Mutating a minibinder against a copper amine oxidase-like domain protein

The target was a copper amine oxidase-like N-terminal domain-containing protein from Bacillota.

Target sequence: MKNTINLMKEVVKNRYSIEELEELRKISDELKEQNEDIIVIPVENISTNKDIKFDTPPVIKEGRTLIPVRALTQGFGAEVEWKSEEKKVTITKGDKEIVLYLDNKTATVNGEKVELEVPSTAYNNRTYVPLRFIIENLGLKIDYDEDTGLIEIDDEDDKDIDNKDNDDDVDNVEDIKEDDSQE

Starting binder sequence: NKFSKEKLLEIYNAYKELFKEFMKTKDKRLRRRLRRMYRVLAEAYKDDEKYKKELEYMSKIINQ

Co-folded model of the target and the binder:
Amino acid sequence: MKNTINLMKEVVKNRYSIEELEELRKISDELKEQNEDIIVIPVENISTNKDIKFDTPPVIKEGRTLIPVRALTQGFGAEVEWKSEEKKVTITKGDKEIVLYLDNKTATVNGEKVELEVPSTAYNNRTYVPLRFIIENLGLKIDYDEDTGLIEIDDEDDKDIDNKDNDDDVDNVEDIKEDDSQE
Amino acid sequence: NKFSKEKLLEIYNAYKELFKEFMKTKDKRLRRRLRRMYRVLAEAYKDDEKYKKELEYMSKIINQ
């Protein structure tokens, strides 16, 4: 069972080229060097039913997982707008609107103010948001395996037996892989 | 990244074990993992009729 979950991480990692994985490693090292208060999460720990790839790794800050907002939410069909003068991120999907402000715990959901446990923050020129906040407000599902660190994110109903949770192949051309054997 | 033949067999054997567990428990998390493994295994074994048929059979059962 635990070995099967570790193989799941290898499956996720297989979506990345060797070049992409090397770049992610360099970014991870830089984030750790510049930020003493974070833990970097390897991208292979994030498994979804969508074809999502991260160009910067998620992090843990103050006990909360922060994840690059654009890659995650666009993969689940949301649109993301950034307004630099207001330092504002607007996420829309269907009738749902989420507004976040960089370095601020204040957010809104459909105009109603909510307070985040950890503010949205910028790392590596990407906006990171609290994962659970996004999961809850976009109607997504999350399953976390404490022993391996695998995080599974899905937008399918658990009762839907005939639903395929296969991701559509968003990238038809795979980059040349450099090194994908990391455990 | 491309898996070695040995790693692919390891993933295939894990798929079979996970399939047996899903059939006992009907745990939807196991079905999601089976589907994700299937994508890799189906492509890797597309030219091996024995593995291809076994994978398609198991996939059909888990998806009903």
């Amino acid at each position: 069972m635990k070995n099967t979950i570790n193989l799941m991480k290898e499956v996720v990692k297989n979506r990345y080229s060797i070049e992409e994985l090397e770049e992610l490693r360099k970014i991870s090292d830089e984030l750790k060097e510049q930020n003493e208060d974070i833990i970097v999460i390897p991208v292979e720990n994030i498994s979804t039913n969508k074809d999502i790839k991260f160009d910067t790794p998620p992090v843990i800050k103050e006990g909360r997982t922060l994840i690059p907002v654009r890659a995650l939410t666009q993969g689940f069909g949301a649109e993301v707008e950034w307004k630099s003068e207001e330092k504002k991120v607007t996420i829309t999907k269907g009738d749902k609107e989420i507004v976040l402000y960089l370095d601020n715990k204040t957010a809104t959901v459909n105009g109603e103010k909510v307070e985040l446990e950890v503010p949205s923050t910028a790392y590596n020129n990407r906006t990171y948001v609290p994962l659970r906040f996004i999961i809850e407000n976009l109607g997504l599902k999350i399953d976390y395996d404490e022993d391996t660190g695998l995080i599974e994110i899905d937008d399918e109903d658990d009762k839907d037996i005939d639903n395929k949770d296969n991701d559509d192949d968003v990238d038809n051309v795979e980059d040349i892989k450099e090194d994908d054997s990391q455990e | 990244n491309k898996f070695s033949k040995e790693k692919l067999l390891e993933i295939y054997n894990a798929y079979k074990e996970l399939f047996k567990e899903f059939m006992k428990t009907k745990d939807k998390r196991l079905r999601r993992r089976l589907r994700r493994m299937y994508r890799v295994l189906a492509e890797a074994y597309k030219d091996d009729e024995k593995y291809k048929k076994e994978l398609e059979y198991m996939s059909k059962i888990i998806n009903q």

All structures and effects on binding described here were predicted by computation, and none was measured in a laboratory.

The first mutant combined A14D in helix 1 with N63R in helix 3. A14 had grazed target T4 and L7, and N63 had grazed target I161. The predicted outcome was a loss of binding. The mutant could not be placed reliably on the target. A carboxylate beside the target's hydrophobic L7 may have been costly, but the two mutations were not separated.

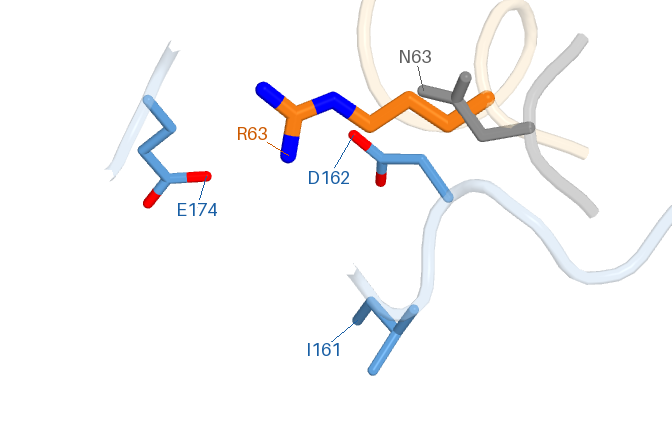
N63R near target I161, D162 and E174, with the old side chain in gray, the new one in orange and target residues in blue. The close-ups each come from a single predicted structure, whose polar contacts are dashed; the text goes by what most predictions agree on, which may be fewer bonds.

The next mutant paired R39K in helix 2 with N63K, replacing residues that just reached target N49 and I161, respectively. Carrying both, the binder was essentially unchanged in predicted binding, and the starting design remained the current lead. In a shifted pose, K39 still brushed target N49 and K63 lay against target D165, contacts that were probably too peripheral to matter.

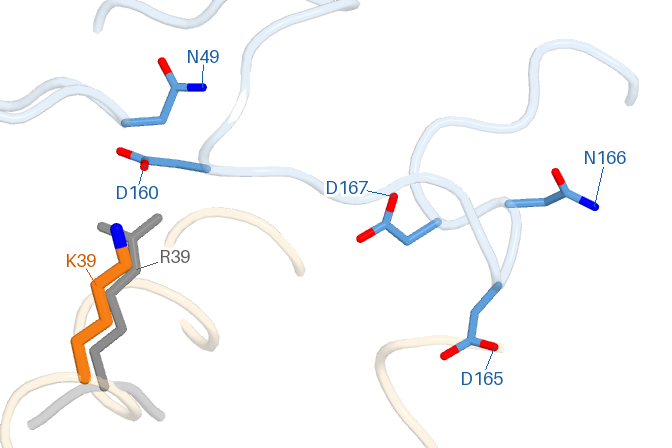
R39K, shown with target N49, D160, D165, N166 and D167.

V40L lengthened a helix 2 side chain that rested on target V11. In the model it left the complex about as stable as before, and it was not kept. L40 still touched only V11. As the pose moved, binder F3 reached target V11 and binder R32 paired with target D143, but binder K7 lost its packing against target E10, so gains and losses may have cancelled.

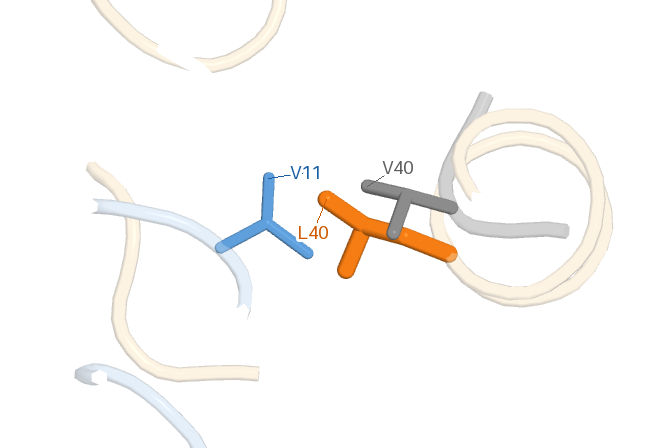
V40L beside target V11.

V40L was then combined with L30E, at a helix 2 position with no persistent target contact. This binder was predicted to outbind the starting design and became the current lead. The pose shifted, and L40 now sat among target M8, V11 and V12. Binder N1 gained a hydrogen bond to the backbone of target N14, and binder F3 and I11 met target V11 and L7, although binder R29, R32 and R33 lost some packing. E30 did not engage the target. Since V40L alone had been neutral, L30E may have helped the leucine seat itself, but L30E was never tried alone.

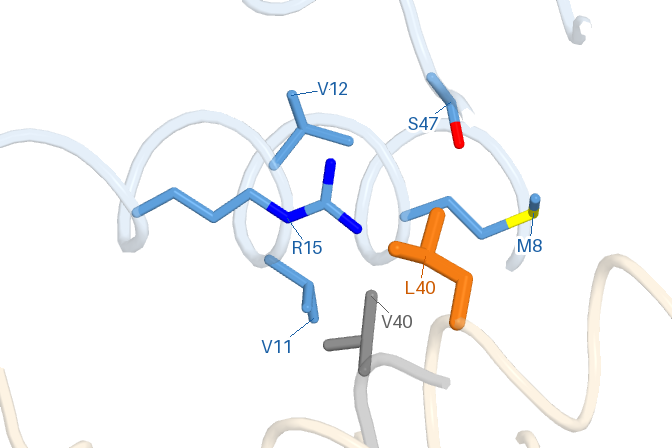
V40L with target M8, V11, V12, R15 and S47, the old binder superimposed on the new pose.

E43D shortened a helix 2 glutamate that lay against target V11 and R15 and formed a salt bridge with the arginine. Predicted affinity worsened. D43 made no lasting contact, and in the altered pose binder K2 took over from N1 at target N14. Aspartate keeps the charge but is one methylene shorter, so the likely problem was reach.

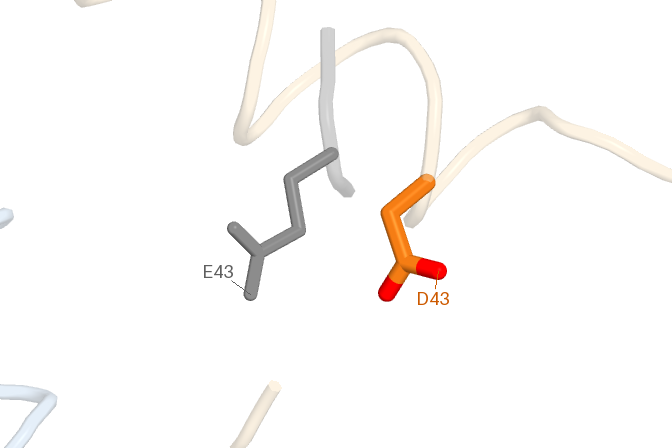
E43D, with the old binder superimposed on the new pose.

A14F put an aromatic ring where alanine had sat against target T4. The prediction pointed to a loss of affinity. F14 touched both T4 and L7 of the target, but the binder moved and its L18 came away from target M1 and T4. The ring probably acted as a wedge where the helices needed to lie close.

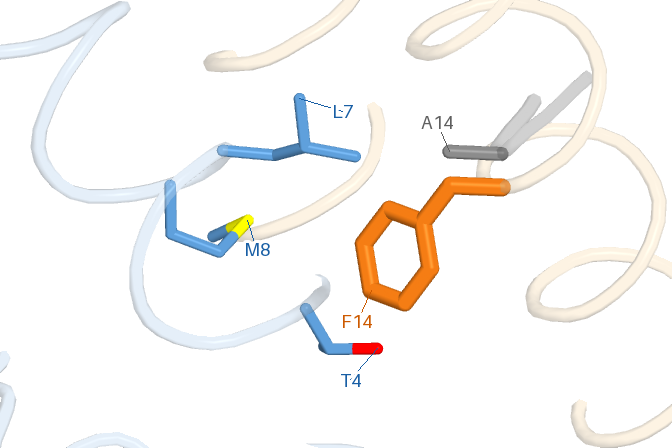
A14F beside target T4, L7 and M8.

E21M in helix 1 came with T25S in the following loop. E21 had only skimmed target M1, and T25 had no regular partner on the target. The computed outcome was a gain in binding, and both mutations entered the current lead. Binder M21 packed against target M1, while S25 stayed free. A flexible nonpolar chain plausibly suits a methionine partner better than a carboxylate does, though a contribution from T25S cannot be excluded.

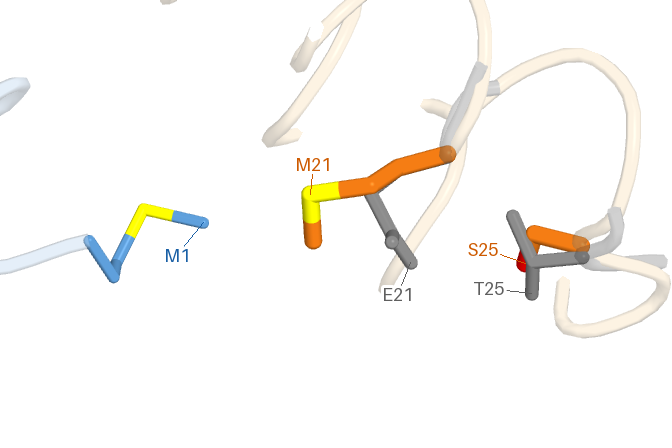
E21M and T25S with target M1, the old binder overlaid on the new pose.

F3N replaced a phenylalanine in the N-terminal loop that lay across target E10, V11 and N14. With this mutation, the binder was severely impaired in predicted binding relative to the current lead. No reliable pose emerged. The ring presumably anchored this end of the binder, covering a surface that a small polar amide could not.

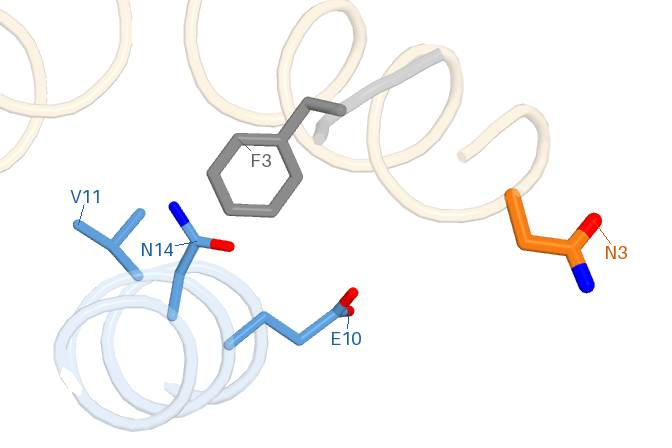
F3N with target E10, V11 and N14, the mutant overlaid on the earlier design's pose.

Y57N removed a helix 3 ring that leaned on target I176. The modelled stability of the complex stayed about the same, and the current lead was retained. N57 had no consistent contact, which suggests that the tyrosine's packing had been worth little.

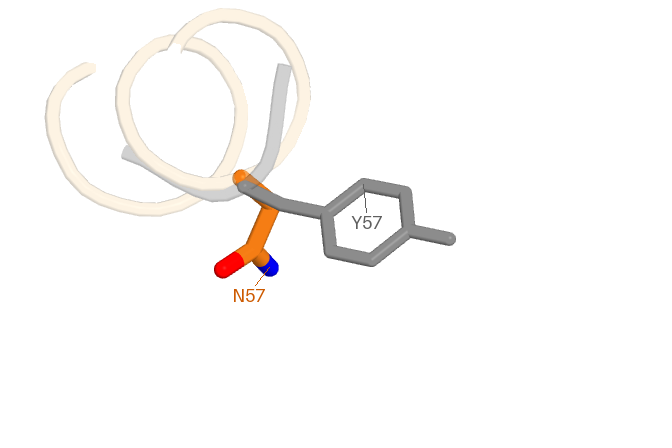
Y57N, with the old binder overlaid on the new pose.

R32T and R39I removed two helix 2 arginines, salt-bridged to target D158 and E156, respectively. The mutant was predicted to match the current lead and was not adopted. T32 touched target E156 and hydrogen-bonded to D158, while I39 found no partner. Binder R29 picked up salt bridges to target D154 and D158, so this acidic stretch seemed able to trade one partner for another.

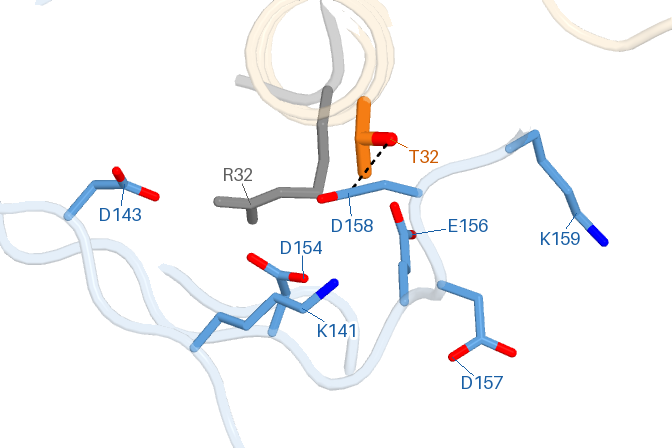
R32T among target residues including D143, D154, E156 and D158.

M21E restored the glutamate where methionine had packed against target M1, and E43R, in the same mutant, reversed the charge of the residue contacting target V11 and R15. Predicted affinity fell sharply. E21 lost hold of target M1, and R43 placed a positive charge close to target R15. The pose moved, and binder F3, K7 and A14 all lost packing. Charge repulsion and the missing methionine contact probably both contributed.

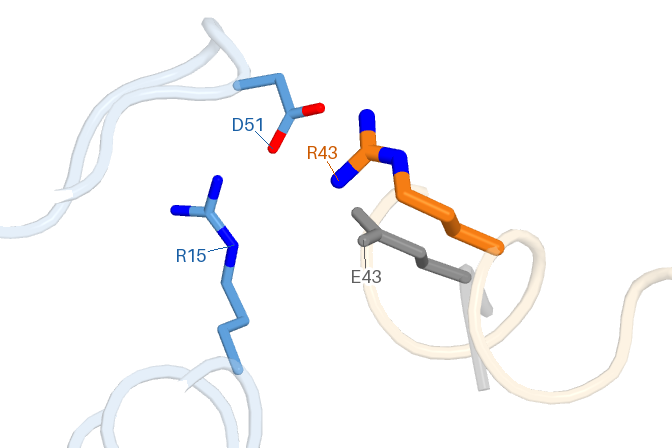
E43R with target R15 and D51, the old binder superimposed on the new pose.

L18Y enlarged a helix 1 residue that rested on target T4. The model indicated a large loss of affinity. Y18 still touched T4 and even hydrogen-bonded to the backbone of target I5, but the interface rearranged. Despite some new packing elsewhere, binder K7 and I11 lost their packing on target E10 and L7, and binder R36 lost its salt bridge to target D143. As with A14F, extra bulk on this face seemed to displace the binder.

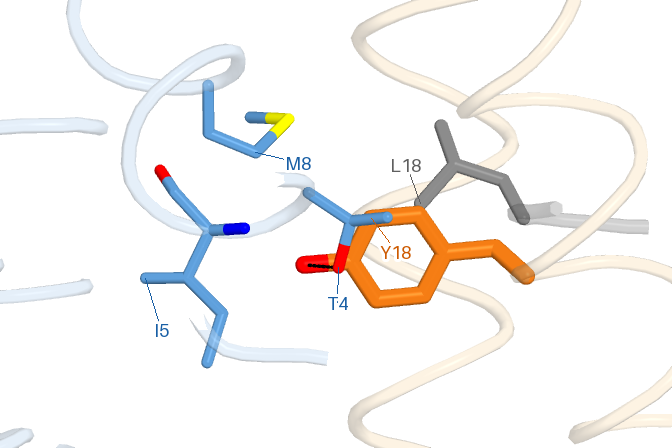
L18Y with target T4, I5 and M8, the old binder superimposed on the new pose.

K28M changed a helix 2 lysine that had no sustained contact with the target. The predicted outcome was no real change in binding, and the mutation was set aside. M28 lay against target D160 and I161, but packing at this edge apparently added little.

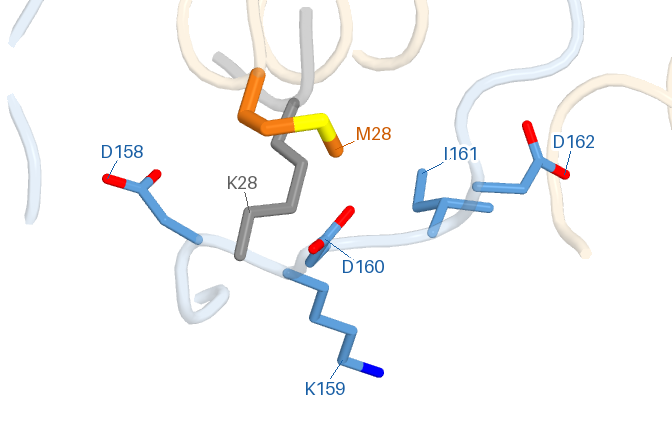
K28M near the target stretch from D158 to D162.

K50A trimmed a loop lysine that likewise did not engage the target. Carrying it, the binder was improved in predicted binding and became the current lead. A50 made no stable contact either. The pose shifted and binder R29 lost a salt bridge to target D143, so the contacts did not explain the gain.

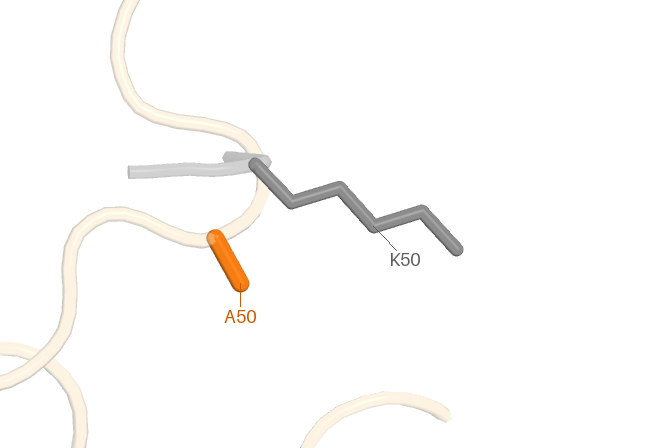
K50A, with the old binder laid over the new pose.

D27S altered a loop aspartate just before helix 2, again with no settled target contact. It was predicted to destabilize the complex greatly. The pose moved, but S27 also stayed off the target, leaving no direct explanation. Aspartate often caps the start of a helix, and this one may also have offset the positive charges nearby, so an effect on the binder's own structure is possible.

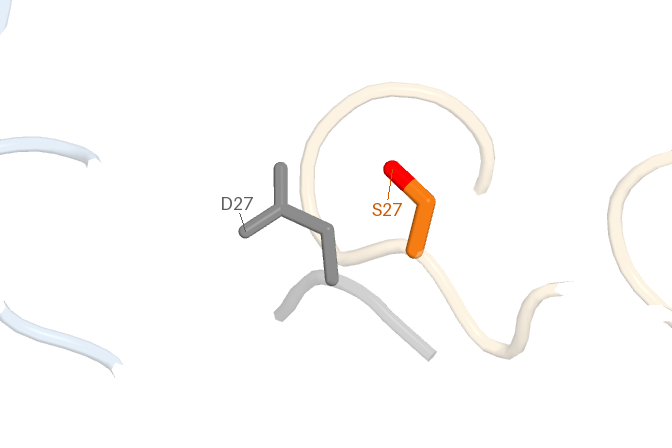
D27S, with the old binder superimposed on the new pose.

Y38M replaced a helix 2 tyrosine that had no lasting contact with the target. The mutant was predicted to outbind the current lead and took its place. M38 remained out of contact, but in the shifted pose binder R29 packed against target D169. The benefit was probably indirect, perhaps through the way the binder's helices fitted together.

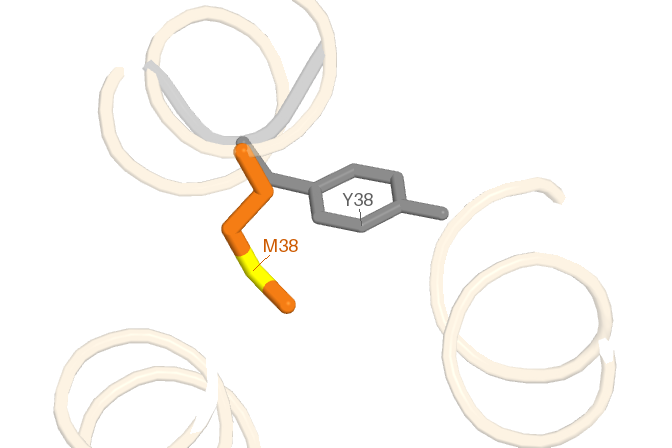
Y38M, with the old binder overlaid on the new pose.

N1Q and F3S changed the N-terminal loop together. N1 had formed backbone-mediated hydrogen bonds with target N14, and F3 had covered target E10, V11 and N14. Computed affinity worsened. Neither Q1 nor S3 held on to the target, and in the new pose binder K7, R29 and R36 lost packing, though binder R33 gained a salt bridge to target D145. Loss of the ring would agree with F3N, but N1Q may have shared the blame.

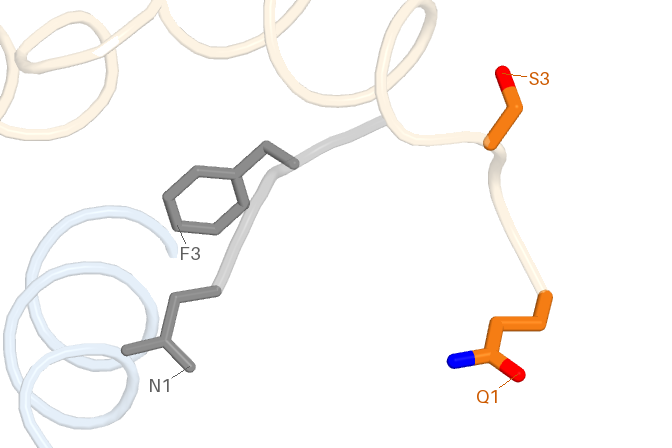
N1Q and F3S, with the old binder laid over the new pose.

The best design overall carried E21M, T25S, L30E, Y38M, V40L and K50A. It was predicted to bind far better than the starting design, with a confidently modelled interface.

Final binder sequence: NKFSKEKLLEIYNAYKELFKMFMKSKDKRERRRLRRMMRLLAEAYKDDEAYKKELEYMSKIINQ

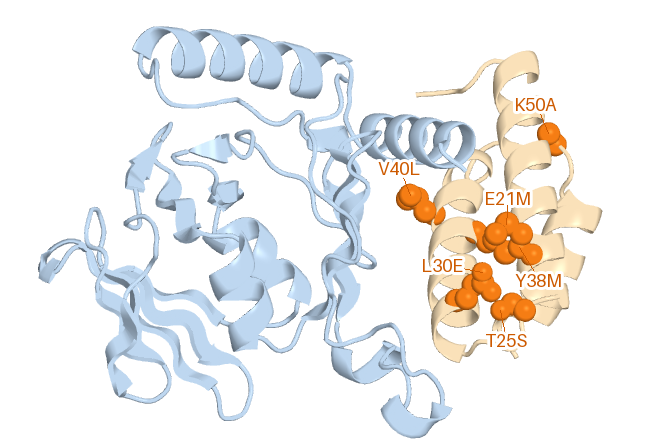
The whole final complex, with the target in pale blue, the binder in pale orange and side chains that differ from the start as orange spheres.

The predictions favored a binder that covers the target's N-terminal helix with well-fitted nonpolar side chains. That meant an aromatic ring at binder position 3 over target E10, V11 and N14, a small alanine at 14 and leucine at 18 against target T4, probably methionine at 21 against target M1, and leucine at 40, accompanied by E30, against target M8, V11 and V12. Binder I11, M37 and L41 completed the cover over target L7 and M8.

Around that patch, the models favored complementary polar groups: binder N1 at target N14, binder K7 paired with target E10, and a glutamate at binder position 43 long enough to reach target R15. Binder R32, R33 and R36 met the acidic cluster of target D143, E152 and D154, although R32 appeared replaceable.

The predictions argued against losing the ring at binder position 3, putting aromatic bulk at 14 or 18, and shortening or reversing the acid at 43. Contacts from binder positions 28, 57 and 63 to the target's acidic tail made little difference. Away from the interface, the models preferred keeping binder D27 and adopting M38 and A50, for reasons the contacts left unclear.